# Fitting a nanobody to an anti-sigma factor antagonist

A serine at the start of a helix marks this site on a Streptomyces anti-sigma factor antagonist, offering hydrogen bonds beside a patch of leucine, isoleucine and valine.

Target sequence: MSDLTFTVEASPSGQCVLDVTGDLDLHTAHRLQHTLDGLAFAGGLVIDLSGVTYCDSTGLTALVGAYRRTQAEHTGFALCGTSQELTRIFQIVGIDQIVAMYDTADQASQALRDAAGRAR

Starting nanobody: QVKLEESGGGSVQAGGSLRLSCAASGHTSNFIAAGWFRQVPGKEREGVARIDKILGSTWYADSVRDRFTISQDNAKNTVYLQMNSLKLEDTAIYYCTLEELRFSRRLSTRTVWGQGTQVTVSS

Numbering is sequential along each chain, without an antibody scheme. All structures and outcomes here come from computation, not experiment. Each candidate makes replacements in the template, the best nanobody so far, whose binding loops are CDR1, CDR2 and CDR3.

## The hydrophobic patch and its rim

Problem: What do D52T and I54F do together in CDR2?

Solution: The pair is computed to be unfavorable. In the template, D52 grazes target V93, while I54 rests against target S57, L60, V93 and I95. The candidate cannot be placed reliably. A rigid ring may fit poorly at 54, but either replacement could be responsible.

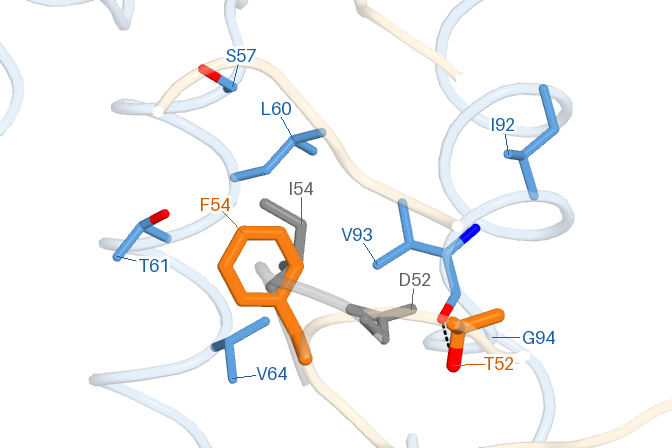
D52T and I54F, old side chains in gray and new in orange, with target residues including S57, L60 and V93 in blue. Dashes in these pictures mark polar contacts in a single prediction; the discussion ignores those that don't recur across predictions.

Problem: How does S29G in CDR1 fare alongside R106S in CDR3?

Solution: This candidate comes out ahead in the prediction and becomes the template. Binder S29 touches target L26 and hydrogen-bonds through its backbone to target S57, whereas G29 only brushes that serine. Neither residue at 106 has a steady partner, so the contacts leave the gain unexplained.

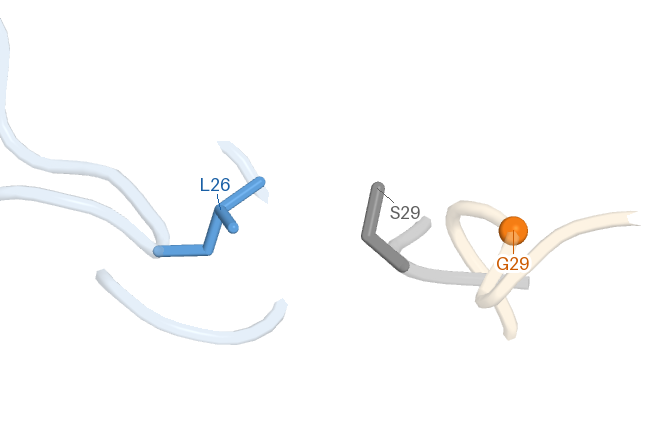
S29G beside target L26.

Problem: Does L55I, which moves a side-chain branch in CDR2, matter?

Solution: It scores level with the template, so L55 stays. Both residues hydrogen-bond to target R68 through the backbone. The isoleucine adds packing against target G94, I95 and I98, and binder I54, L101 and F103 also gain contacts. More contacts need not mean stronger predicted binding.

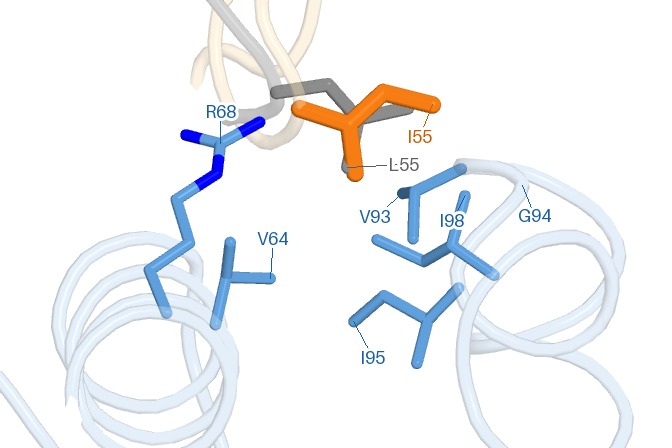
L55I near target R68, G94, I95 and I98.

Problem: What follows from L55K in CDR2 with L107Y in CDR3?

Solution: The candidate scores below the template. Binder L55 bonds to target R68, and L107 lies against target R88, I89 and I92; with both replaced, no dependable pose emerges. Lysine may be repelled by the arginine, or tyrosine may crowd the helix.

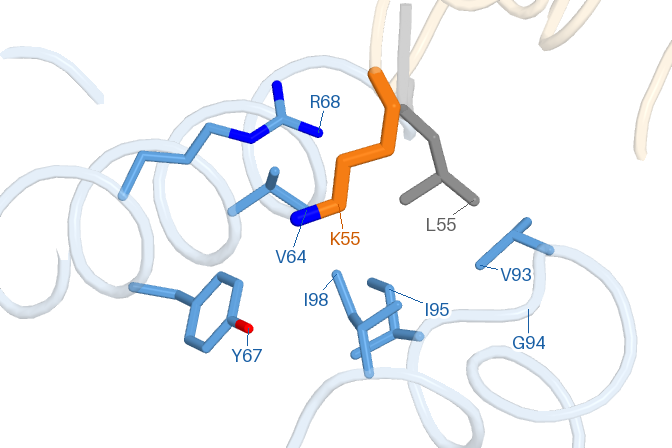
L55K, laid onto the earlier pose, near target V64, R68 and I98.

Problem: What does a negative charge in CDR3, from S108D, change?

Solution: The computed effect is neutral, and the template stands. Binder S108 has no steady contact, while D108 forms a salt bridge with target R68 in a shifted pose. An exposed charge pair may only repay the cost of displacing water.

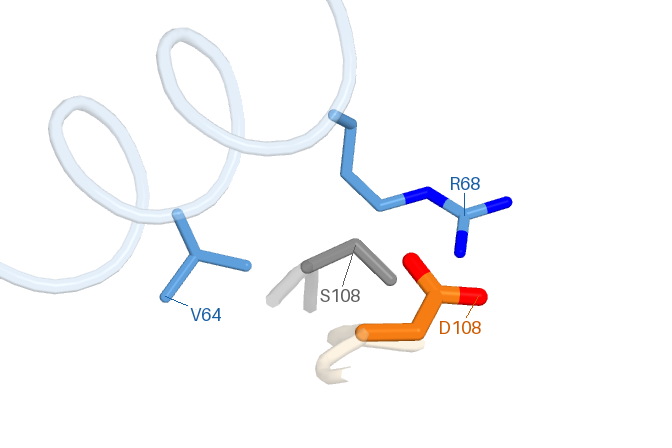
S108D with target V64 and R68, the old binder laid onto the new pose.

Problem: How does CDR2 respond to I54K?

Solution: The replacement comes out far behind in the prediction. Binder I54 nestles against target S57, L60 and I95, and the lysine version finds no reliable placement. Burying a charge on this largely nonpolar surface is probably costly.

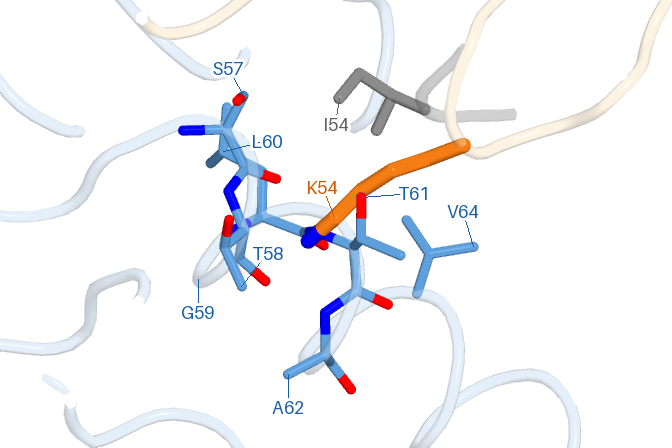
I54K, laid onto the earlier pose, near target S57, L60 and T61.

Problem: What if K53W accompanies I54K?

Solution: This pair also scores far below the template. Binder K53 only skims target T61, and the candidate's pose is uncertain. The added aromatic surface does not appear to make up for lysine at 54.

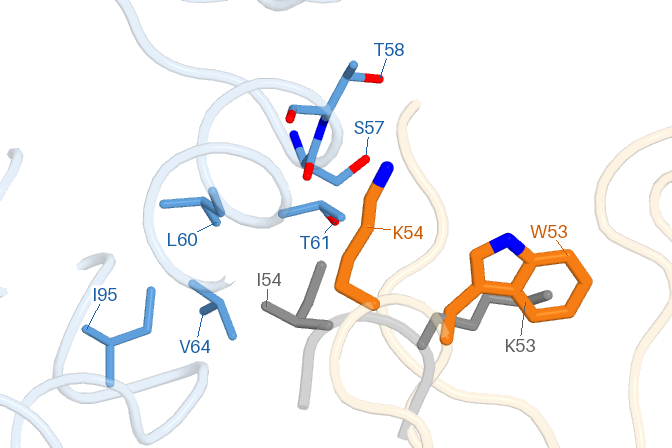
K53W and I54K, laid onto the earlier pose, near target L60, T61 and V64.

## Around target S57 and V93

Problem: Is I32L in CDR1 an even trade?

Solution: It is computed to be strongly unfavorable. Binder I32 leans on target V93, while the leucine candidate has no trustworthy pose. The two residues match in size and are both nonpolar, which suggests that shape matters in this template.

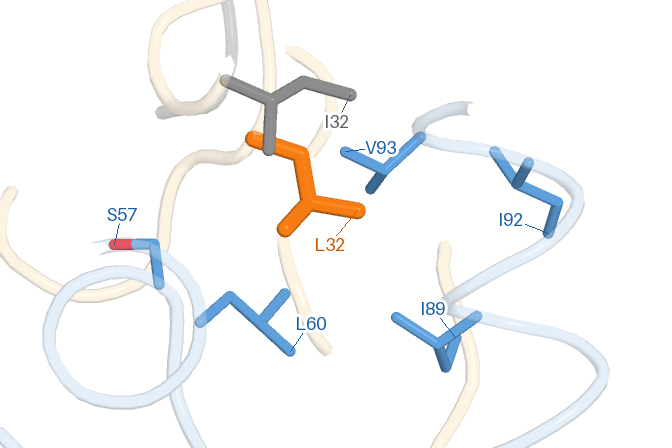
I32L facing target I89, I92 and V93.

Problem: Where do G29A and N30D, neighbors in CDR1, leave the design?

Solution: They put it behind in the prediction. Binder G29 hardly meets target S57, but N30 hydrogen-bonds to that serine, including its backbone. The candidate cannot be positioned with confidence. Aspartate lacks asparagine's side-chain hydrogen-bond donor, a plausible cause, although alanine may contribute.

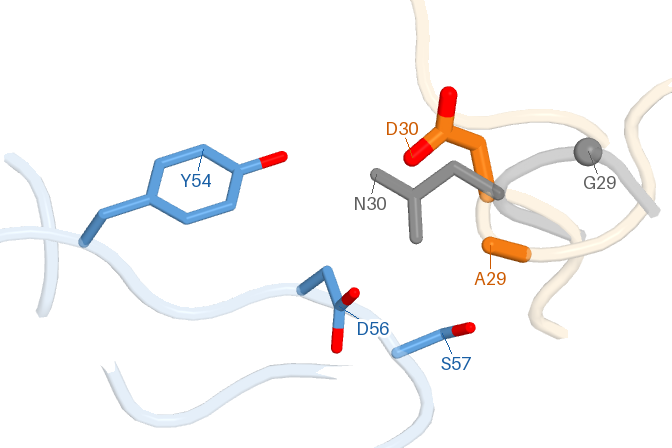
G29A and N30D beside target Y54, D56 and S57.

Problem: What happens when G29S restores the original serine alongside I32L?

Solution: The combination scores far below the template. Binder G29's light touch on target S57 and I32's packing on target V93 give way to an unresolved pose. The serine does not rescue leucine here.

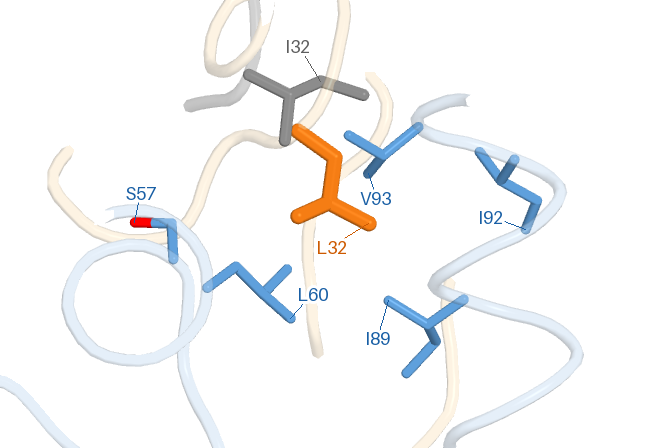
I32L in this candidate, near target S57, L60 and V93.

Problem: How does D52S in CDR2 fare alone?

Solution: It comes out far ahead in the prediction and is carried forward. Where D52 merely grazes target V93, S52 packs against it and hydrogen-bonds to its backbone. Binder I32, I54 and L55 gain contacts with target I92, V93 and V64 respectively, although binder F103 and L107 lose some.

A small, neutral hydroxyl probably suits a backbone group in greasy surroundings better than a charged carboxylate does. Threonine also has a hydroxyl, but the earlier D52T comes paired with I54F, so its own effect is unknown.

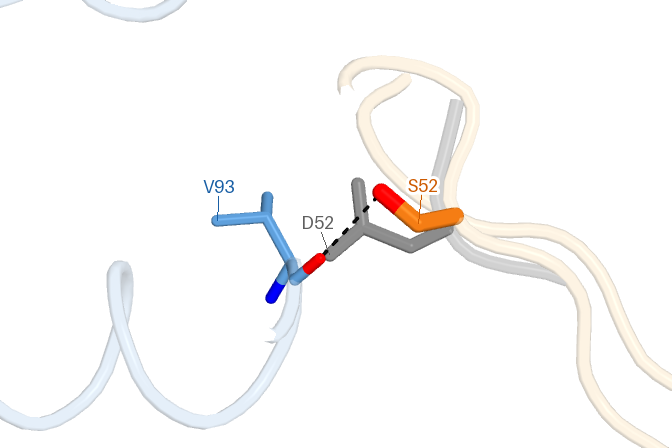
D52S beside target V93, the old binder laid onto the new pose.

Problem: What about another serine nearby, through I54S?

Solution: This replacement is computed to be highly unfavorable. Binder I54 covers target S57, L60 and V93, and with serine no convincing pose remains. Serine is probably too small and polar, and together with I54K this points to a need for nonpolar packing here.

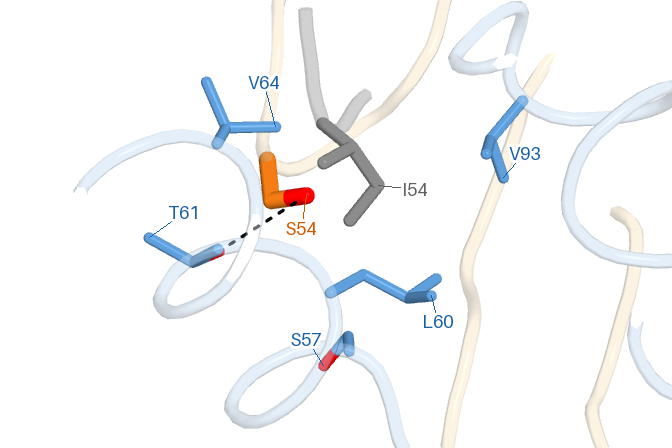
I54S near target S57, L60 and V93.

Problem: What comes of I32P in CDR1 with I54F in CDR2?

Solution: The prediction puts this candidate far behind. Binder I32 contacts target I92 and V93, and I54 contacts target S57, L60 and V93; their replacements cannot be placed reliably. Proline may distort its loop, and phenylalanine may be too bulky, but neither is tested alone.

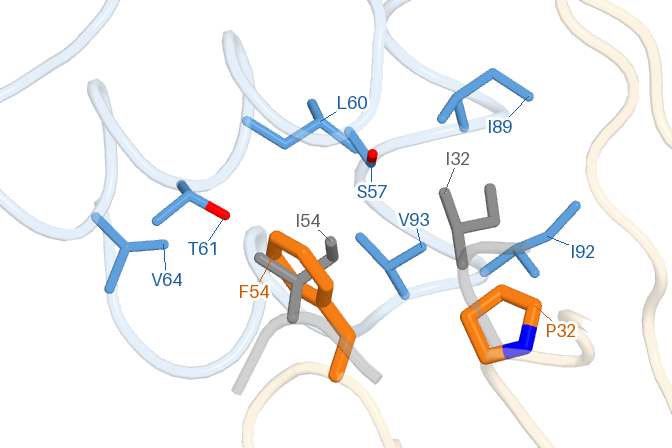
I32P and I54F near target L60, I92 and V93.

## CDR1 and CDR3 across the site

Problem: How does I32L in CDR1 do now, paired with R110I in CDR3?

Solution: The pair scores above the template, and both replacements are kept. Binder L32 retains isoleucine's contacts with target I92 and V93 and adds target I89, while position 110 has no steady contact before or after. Elsewhere, binder R50 gains a hydrogen bond to target I92's backbone and binder R105 one to target S2, while binder L55 and F103 lose some packing.

Leucine's reversal may reflect a fit altered by S52, an indirect effect of R110I, or both. A replacement's value can depend on the sequence around it.

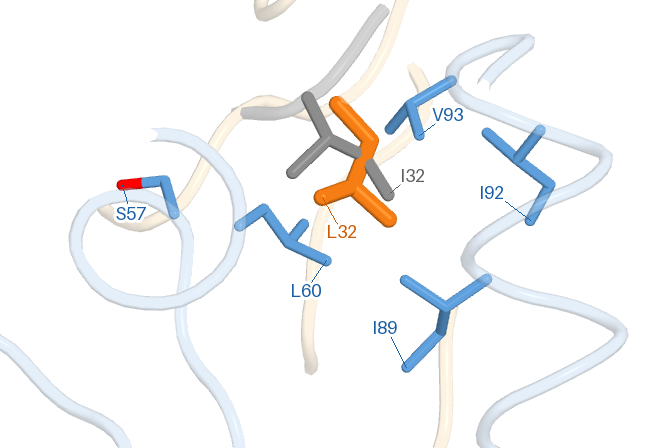
I32L with target S57, L60, I89, I92 and V93.

Problem: What is the effect of E100M and F103P in CDR3?

Solution: They are computed to be favorable and join the template. Neither position holds a steady target contact, before or after. Binder L55 regains its backbone bond to target R68, and binder R105 loses its bond to target S2. Loop shape or charge may matter, but the contacts offer no clear explanation.

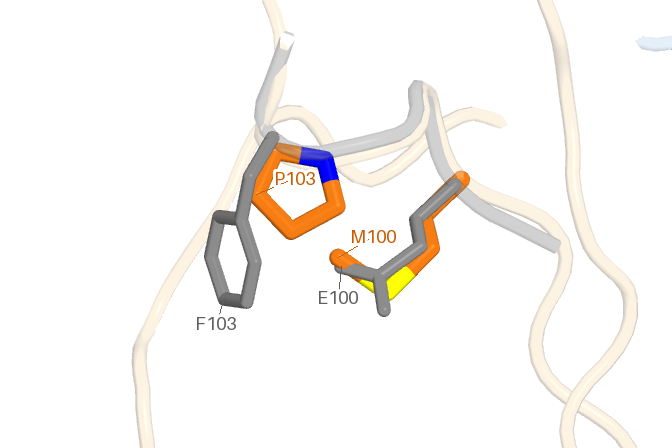
E100M and F103P, with no target residue close enough to draw.

Problem: How do L32E in CDR1 and S106M in CDR3 compare with the template?

Solution: They score far below it. Binder E32 still touches target V93 and hydrogen-bonds to target S57, but gives up leucine's packing on target I89 and I92. Binder N30 also loses its hold on target S57. Position 106 only brushes target Y54 either way, so glutamate is the likelier cause, though it is not isolated.

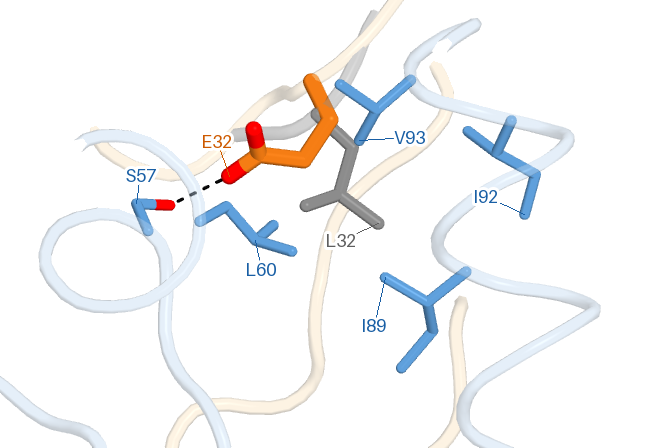
L32E near target S57, I89, I92 and V93.

## The whole interface

The best design carries S29G, I32L, D52S, E100M, F103P, R106S and R110I. It comes out far ahead of the start, with a confidently predicted interface.

Final sequence: QVKLEESGGGSVQAGGSLRLSCAASGHTGNFLAAGWFRQVPGKEREGVARISKILGSTWYADSVRDRFTISQDNAKNTVYLQMNSLKLEDTAIYYCTLEMLRPSRSLSTITVWGQGTQVTVSS

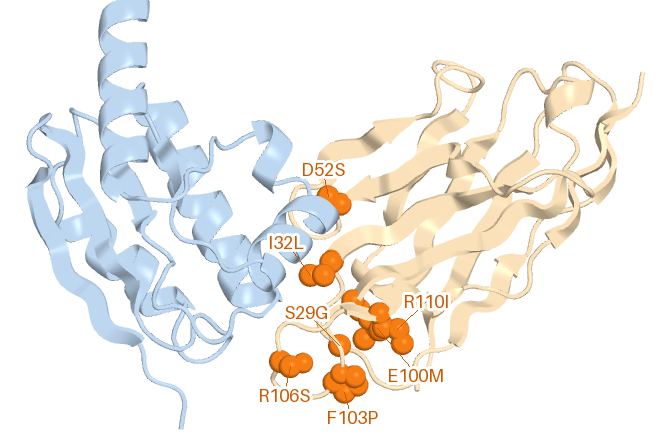
The final complex, target in pale blue and binder in pale orange, with side chains that differ from the start as orange spheres.

The predictions favor branched, nonpolar side chains at the center: binder I54 against target L60 and V93, and binder I32 or L32, depending on the surrounding sequence, against target I92 and V93. Beside them they favor a small, neutral serine at 52 that bonds to target V93's backbone, the clearest single gain.

Around this core, the modelled interface uses binder N30 to hydrogen-bond with target S57 and binder R50 to reach target I92's backbone. Binder L55 covers target V64 and I98, binder L101 and L107 meet target I89, and binder R105 pairs with target D23 and D25.

The predictions disfavor lysine or serine at 54. Less certainly, because each comes with another replacement, they disfavor phenylalanine at 54, proline or glutamate at 32, aspartate at 30, lysine at 55 and tyrosine at 107. Overall, they favor covering the hydrophobic patch with aliphatic side chains and keeping charge out of its center.